The surface covered by this nanobody is mostly a face of beta strands on the pilus assembly protein PilY from Pseudomonadaceae. Valine, leucine, glycines and two tyrosines give it a largely nonpolar centre, bordered by glutamates and serines, while an adjoining helix presents an aspartate and two arginines.

Target sequence: MRIRLHLSLTALSLIFLSGLTHAATFEAVGTIDDVRLGQNLVVVEATTYALPNKTVINGTPAILQLKPGYLIGFSGAEASPHPIIESVYLYPDSVRRVEEGEQP

Starting nanobody: QWQLVESGGGLVQAGGSLRLSCTASGFTVSNFIMGWYRQTAGNEREWVALITSSGKTNYADSVKGRFTISRDNAKNTVYLQMNSLKPEDTAVYYCTALEFRGLSFIGMYWGQGTPVTVSS

Predicted structure:
């Protein structure tokens, strides 16, 4: 009984230490290639990121405010299958650039 | 207290080169997305080049292949190398710093600008 509890605590400690080392963070900047709203995904310069609804710009989910061609600065955590975006800055002049390109 | 100071602007002939510098005081640039904006007469500021803390870069289409952003964290300085300059590059150039603290957006900070004039 005690030896089993000791081994269980050792295994739990190893799992706990593994958990402490798994969450590397990232920061990036890039132009949006695609927005996959129904999947909570965004593609930024050929890399796919998860963009959950809890990640907001001014209280509204960021993914609802993004279009291909917009420039974003963003940060988040490495994860599988995709890195997860947790904070976004939308460059306002990139919005104007896209809108000007959409108007003849 | 916290400052971004640009230098290296001036008058240059079309086809020429300039190197802009931006030195920070009061904070360490290594933890910021650094950048350069420019403002042409009568227009809003627009981004030109960005560099992440890991050194990944992004450029506006109008300057790709001609401009190079770099950073020297030991000197707390960011550079913009501008080659093959055109009269359309005439603007006031601003250094910027975008701060995320951990996983939160904090703010964007601006220098006072350095003028660049490209004569034909």
């Amino acid at each position: 009984m005690r030896i089993r509890l000791h081994l269980s605590l050792t295994a739990l400690s190893l799992i706990f230490l593994s958990g402490l080392t798994h969450a590397a963070t990232f920061e990036a900047v890039g132009t949006i290639d695609d927005v996959r709203l129904g999947q909570n995904l965004v593609v930024v310069e050929a890399t796919t990121y998860a963009l959950p609804n809890k990640t907001v710009i001014n209280g509204t989910p960021a993914i609802l405010q993004l279009k291909p061609g917009y420039l974003i600065g963003f940060s988040g955590a490495e994860a599988s299958p995709h890195p997860i975006i947790e904070s976004v800055y939308l460059y306002p002049d990139s919005v104007r650039r896209v809108e000007e390109g959409e108007q003849p | 207290q916290w400052q971004l100071v640009e230098s290296g602007g001036g008058l240059v002939q079309a086809g020429g080169s300039l190197r802009l510098s931006c030195t920070a005081s009061g904070f360490t640039v290594s933890n910021f997305i650094m950048g350069w904006y420019r403002q042409t007469a009568g227009n809003e500021r627009e981004w030109v080049a960005l560099i992440t803390s890991s050194g990944k870069t992004n450029y506006a289409d109008s300057v790709k292949g001609r401009f190079t952003i770099s950073r020297d964290n030991a000197k707390n300085t960011v550079y913009l190398q501008m080659n093959s300059l055109k009269p359309e590059d005439t603007a006031v150039y601003y250094c910027t710093a975008l701060e995320f603290r951990g996983l939160s957006f904090i703010g964007m900070y601006w220098g006072q600008g350095t003028p660049v004039t490209v004569s034909s």

Residues are numbered sequentially along each chain, not by an antibody scheme. All structures are predictions, and effects on binding are computed from their interfaces rather than measured.

## Histidine at position 53

The first mutant has histidine in place of Ser53, a CDR2 residue that hydrogen bonds to target Glu27 through both backbone and side chain. Predicted affinity falls relative to the starting design. Histidine rests against the glutamate but makes neither bond, and binder Ile33 and Arg45 each lose a contact too. A small hydroxyl probably fits this polar spot better than a ring.

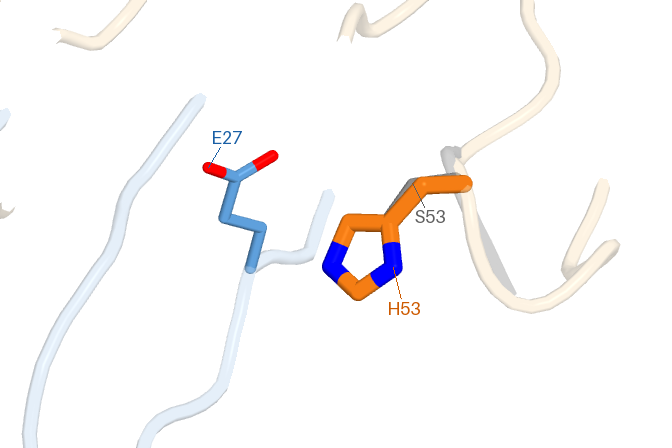
Histidine in place of Ser53 beside target Glu27, with the old side chain gray, the new one orange and the target blue. Here and below, any dashes link polar atoms that lie close in one sampled model; the text follows the consensus of the predictions, so the two can differ.

## Valine at position 33

In CDR1, Ile33 lies against target Glu27. Valine in place of Ile33 gives a predicted loss. Valine touches target Glu27 and Val29, but binder Leu50 loses contact with target Leu71. Removing one carbon may loosen the surrounding packing.

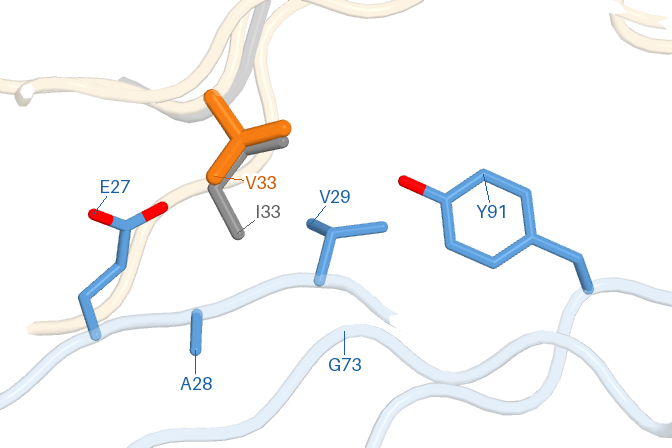
Valine in place of Ile33, near target Glu27, Val29 and Tyr91.

## Histidine at position 103

Next comes histidine in place of Leu103, a CDR3 residue touching target Thr25, Gly76 and Glu86. The predicted effect is neutral, and leucine stays. Histidine keeps only the glutamate as a partner but adds a hydrogen bond to it, which may offset the lost packing.

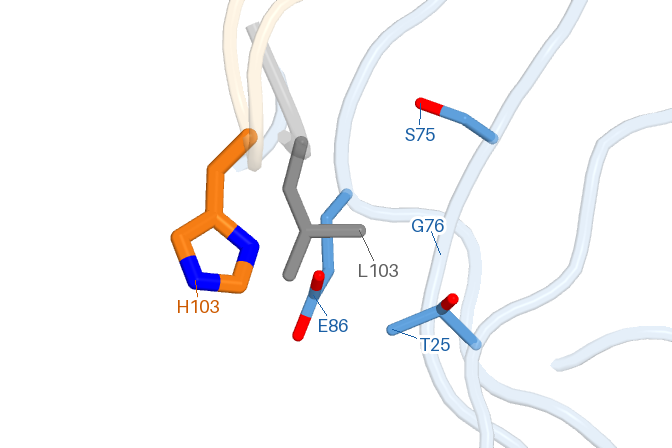
Histidine in place of Leu103, with target Thr25, Ser75, Gly76 and Glu86.

## Lysine at position 33

Lysine in place of Ile33 puts a positive charge where the isoleucine meets target Glu27. The result is a large predicted loss, and the complex cannot be modelled reliably. Despite the nearby glutamate, this position borders nonpolar target residues such as Val29, and partly burying a charge there probably costs more than a salt bridge could repay.

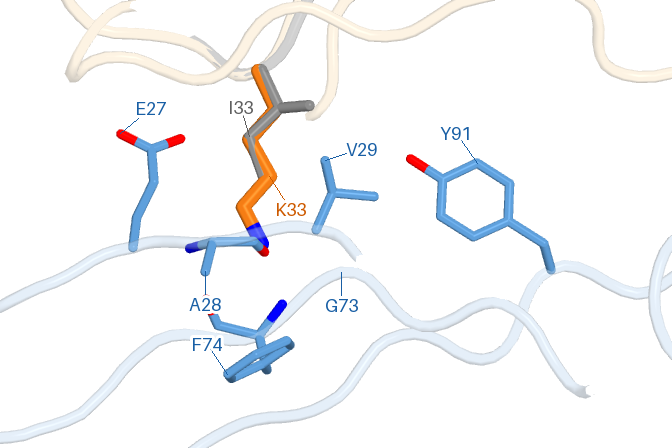
Lysine in place of Ile33, laid onto the earlier design's pose near target Glu27, Val29 and Tyr91.

## Lysine at position 104

Ser104 of CDR3 only grazes target Ser87. With lysine in place of Ser104, predicted affinity is about the same, and the mutation is not kept. The longer side chain merely brushes target Ser75 and Ser87, so its charge probably stays in water.

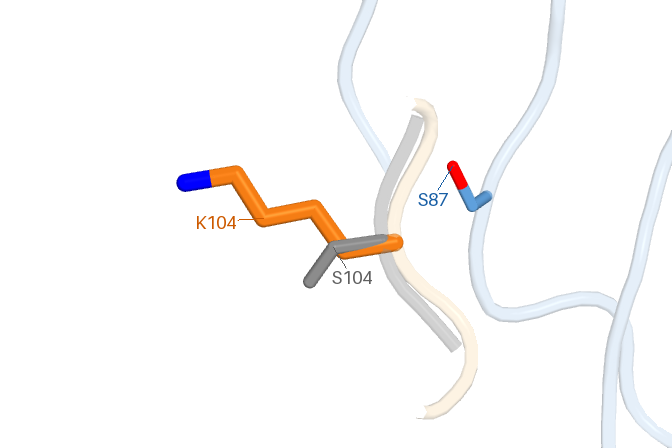
Lysine in place of Ser104, beside target Ser87.

## Tyrosine at position 104

Tyrosine in place of Ser104 brings an aromatic ring to the same glancing contact with target Ser87. The prediction hardly moves, and serine stays. The ring also just skims that residue, suggesting that this side chain contributes little to the interface.

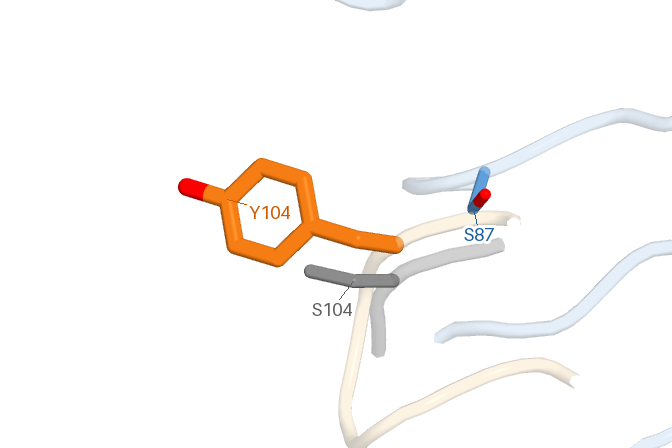
Tyrosine in place of Ser104, beside target Ser87.

## Phenylalanine at position 98

This mutant has phenylalanine in place of Leu98, which sits in CDR3 against target Tyr89 and Tyr91. Predicted affinity falls sharply, and no trustworthy bound arrangement emerges. Aromatic rings often pair well, but the space beside these tyrosines may be too tight for a larger, rigid group.

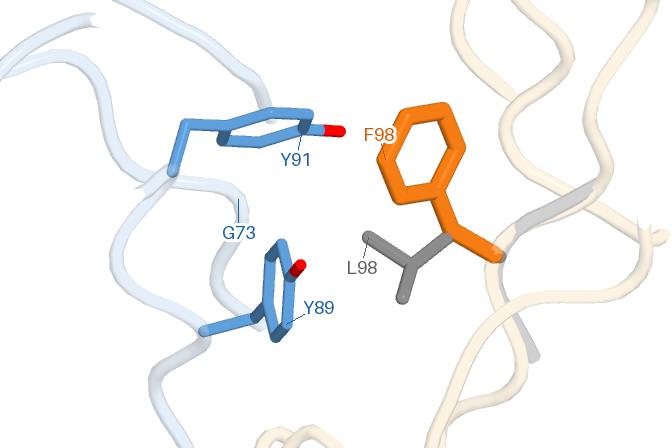
Phenylalanine in place of Leu98, laid onto the earlier design's pose with target Gly73, Tyr89 and Tyr91.

## Lysine at position 103

Lysine in place of Leu103 changes the residue that contacts target Thr25, Gly76 and Glu86. There is no clear predicted gain or loss, so leucine remains. Lysine lies along target Glu86 without forming a salt bridge and makes a backbone hydrogen bond to target Ser87. Binder Arg45 and Trp47 each lose a contact with the target helix, and these changes may cancel out.

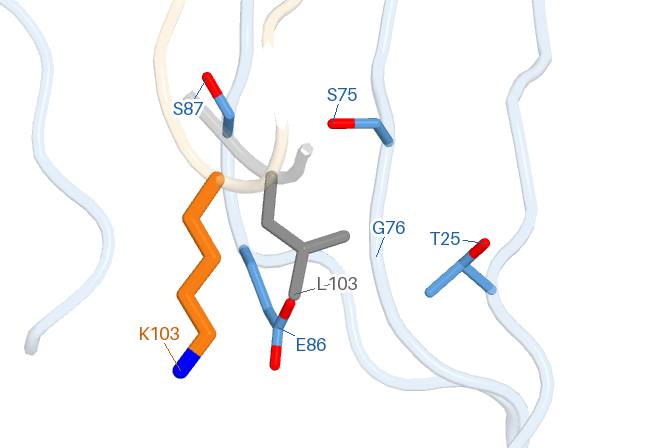
Lysine in place of Leu103, near target Thr25, Glu86 and Ser87.

## Glutamine at position 50

Leu50 of CDR2 nestles among target Val29, Leu71 and Tyr91. Glutamine in place of Leu50 has a strongly negative predicted effect, leaving the nanobody's placement uncertain. Glutamine is similar in size, but its amide would probably give up water here without finding enough hydrogen bond partners. The starting design is still the best design so far.

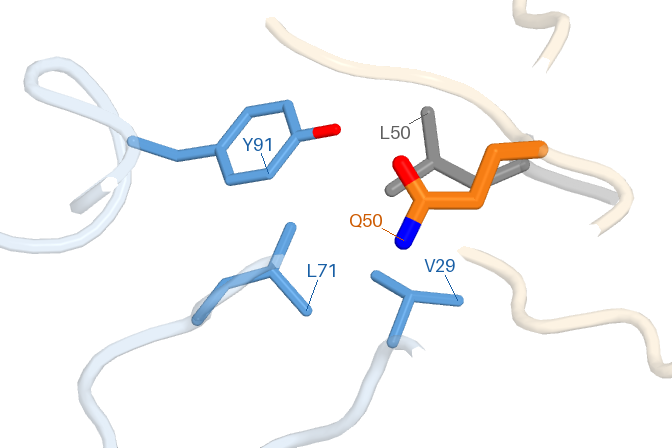
Glutamine in place of Leu50, laid onto the earlier design's pose among target Val29, Leu71 and Tyr91.

## Leucine at position 58

Leucine in place of Asn58 removes a CDR2 amide that hydrogen bonds to target Glu45. Predicted affinity rises, and this mutant becomes the best design so far. Leucine makes only light contact with target Val29, Gly30, Glu45 and Leu71, and binder Trp47 loses its packing against target Asp93. The contacts do not explain the gain, though a nonpolar group may be easier to shield from water at this edge of the hydrophobic patch.

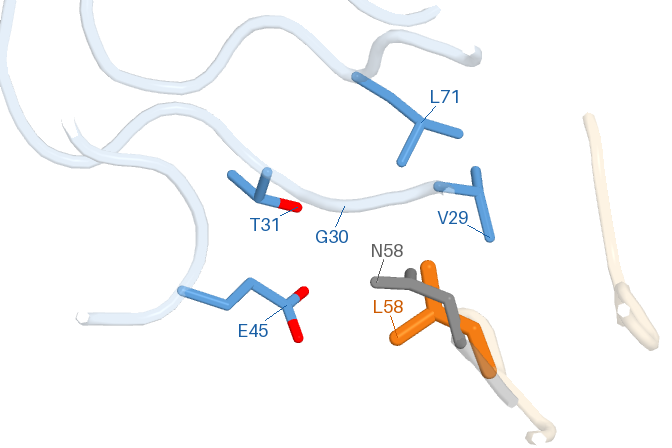
Leucine in place of Asn58, with target Val29, Gly30, Glu45 and Leu71.

## Tyrosine at position 98

With Leu58 carried forward, tyrosine in place of Leu98 alters the contact with target Tyr89 and Tyr91. The predicted loss is large, and there is no dependable model of the complex. Both aromatic residues fare alike, which points to ring bulk more than the hydroxyl.

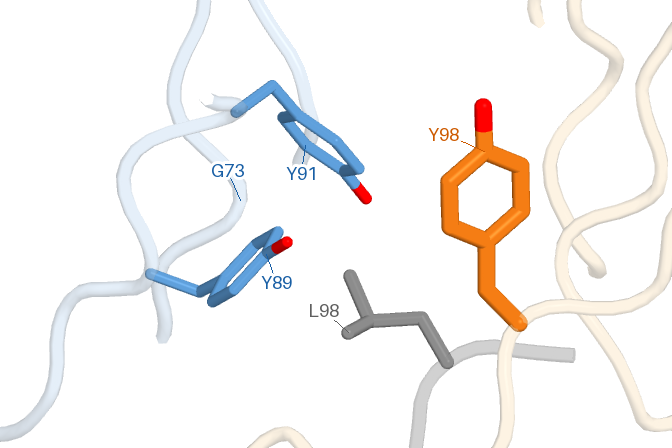
Tyrosine in place of Leu98, near target Gly73, Tyr89 and Tyr91.

## Isoleucine at position 98

Isoleucine in place of Leu98 offers the same two target tyrosines an equal volume in a different shape. The predicted effect is negative, so leucine is retained. Isoleucine still reaches both rings, but binder Met108 loses contact with target Tyr91. Branching closer to the backbone may disturb how neighbouring side chains fit together.

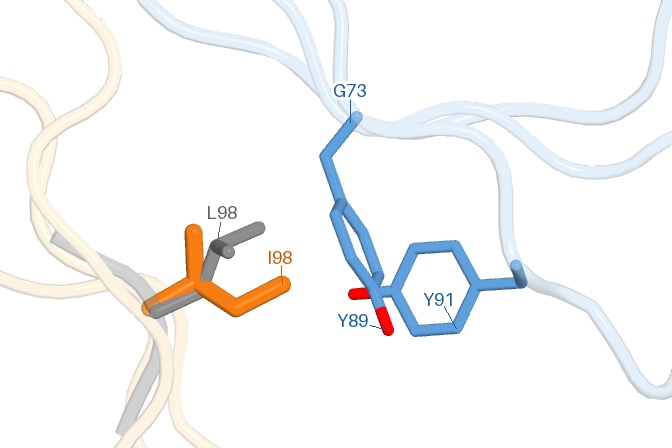
Isoleucine in place of Leu98, near target Gly73, Tyr89 and Tyr91.

## Alanine at position 52

In the best design so far, Thr52 of CDR2 leans on target Val29. Alanine in place of Thr52 brings a predicted gain and is kept. Alanine scarcely reaches the valine, but binder Lys56 now forms a salt bridge with target Glu45, and binder Leu58 settles against target Gly30. The smaller residue may let the rest of the loop sit closer.

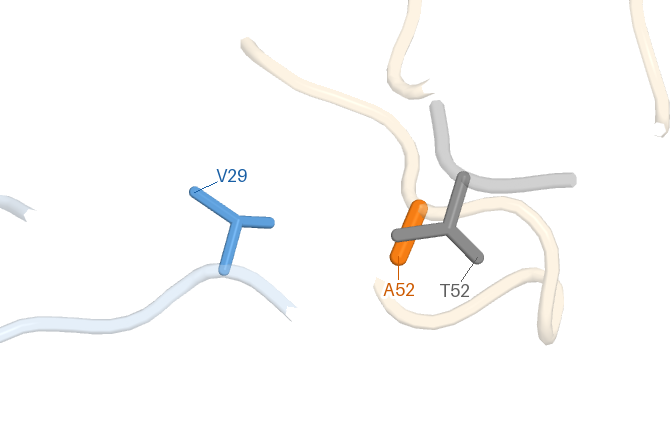
Alanine in place of Thr52, beside target Val29.

## Isoleucine at position 34

This mutant adds isoleucine in place of Met34, a CDR1 residue with no consistent target contact. Predicted affinity falls, and methionine stays. Isoleucine does not engage the target either, while binder Lys56 loses its packing against target Glu45. This position usually faces a nanobody's core, so the effect may pass indirectly through loop shape.

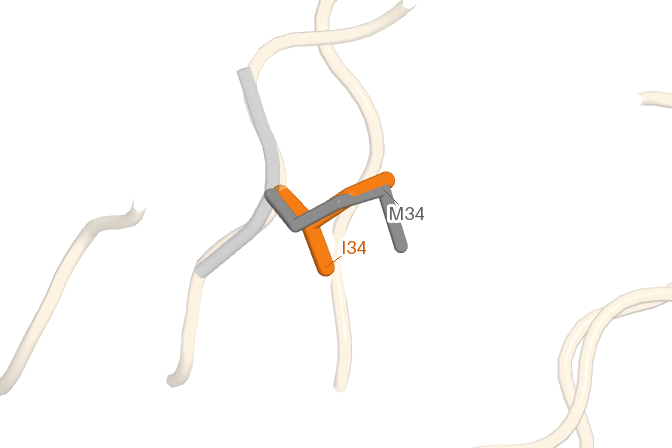
Isoleucine in place of Met34, with no target residue close enough to be drawn.

## Threonine at position 100

Phe100 of CDR3 spreads across target Glu27, Gly73, Phe74, Ser75 and Ser87. With threonine in place of Phe100, the predicted effect is positive, and the mutation joins Ala52 and Leu58 in the best design so far.

Threonine itself only brushes target Glu27. However, binder Ile33 regains contact with that glutamate, and binder Leu103 gains packing and a backbone hydrogen bond with target Ser75. Binder Phe105 loses its backbone bond to target Ser87 but now covers much of the surface that the old ring occupied. The benefit probably comes from this rearrangement of CDR3.

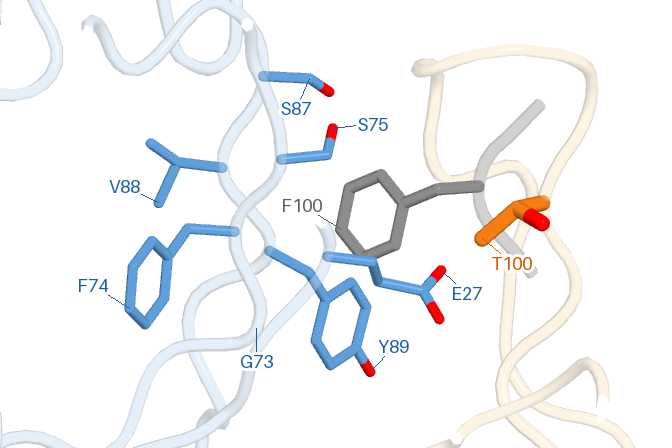
Threonine in place of Phe100, near target Glu27, Gly73, Phe74, Ser75 and Ser87.

## Asparagine at position 58

Asparagine in place of Leu58 restores the starting residue where leucine now rests on target Gly30. Predicted affinity falls steeply, so leucine stays. Asparagine nevertheless hydrogen bonds to target Thr31 and Glu45 and touches target Leu71. Elsewhere CDR2 gains contacts, while binder Leu103 leaves target Thr25. These changes do not account for so large a loss, but the amide's new bonds may fail to repay those it gives up with water.

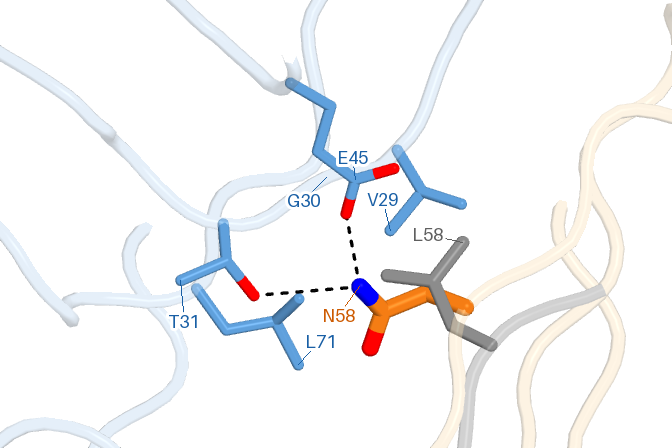
Asparagine in place of Leu58, with target Gly30, Thr31, Glu45 and Leu71.

## Methionine at position 105

Methionine in place of Phe105 replaces a CDR3 ring spanning two target strands, Gly73 to Ser75 and Ser87 to Tyr89. The outcome is a predicted loss, and the mutation is dropped. Methionine finds no lasting contact. Binder Thr100 gains backbone bonds to target Ser75 and Ser87, but binder Leu103 loses its hold on target Thr25 and Ser75. A flat ring probably anchors the loop better than a flexible chain.

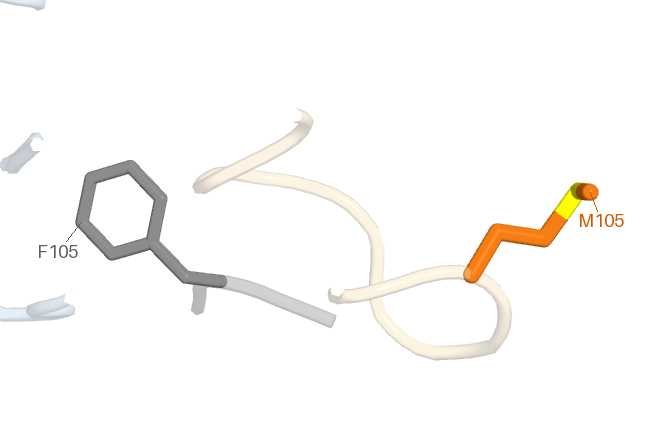
Methionine in place of Phe105, with the old binder laid onto the new pose and no target residue close enough to be drawn.

## What this surface asks of a binder

The best design overall has alanine in place of Thr52, leucine in place of Asn58 and threonine in place of Phe100. It shows a large predicted gain over the start, and its interface is modelled with confidence.

Final sequence: QWQLVESGGGLVQAGGSLRLSCTASGFTVSNFIMGWYRQTAGNEREWVALIASSGKTLYADSVKGRFTISRDNAKNTVYLQMNSLKPEDTAVYYCTALETRGLSFIGMYWGQGTPVTVSS

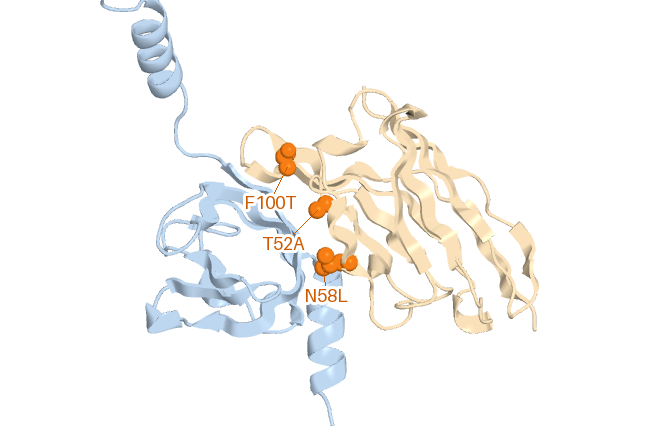
The final complex, with the target pale blue, the binder pale orange and the side chains that differ from the start as orange spheres.

The predictions favor a closely fitted nonpolar centre. Binder Leu50 covers target Val29, Leu71 and Tyr91, binder Leu98 and Met108 meet target Tyr89 and Tyr91, and binder Phe105 lays a ring across the strands. Beside these, the preferred binder residues are isoleucine at 33, leucine at 58, and small side chains at 52 and 100, which seem to let their neighbours fit.

Polar contacts lie around the rim. Binder Ser53 hydrogen bonds to target Glu27. In the nanobody framework, Tyr37 and Trp47 engage the target helix, and Glu44 and Glu46 form salt bridges with target Arg96 and Arg97, although no mutant tests these framework positions. Binder positions 103 and 104 tolerate the mutations tried in the starting design, without predicted benefit.

In the binder, the predictions disfavor lysine at 33, amides at 50 and 58, and aromatic rings at 98 most strongly. They also argue against histidine at 53, methionine at 105, and even conservative swaps at 33, 34 and 98. On this surface they tend to reward nonpolar fit more than extra hydrogen bonds.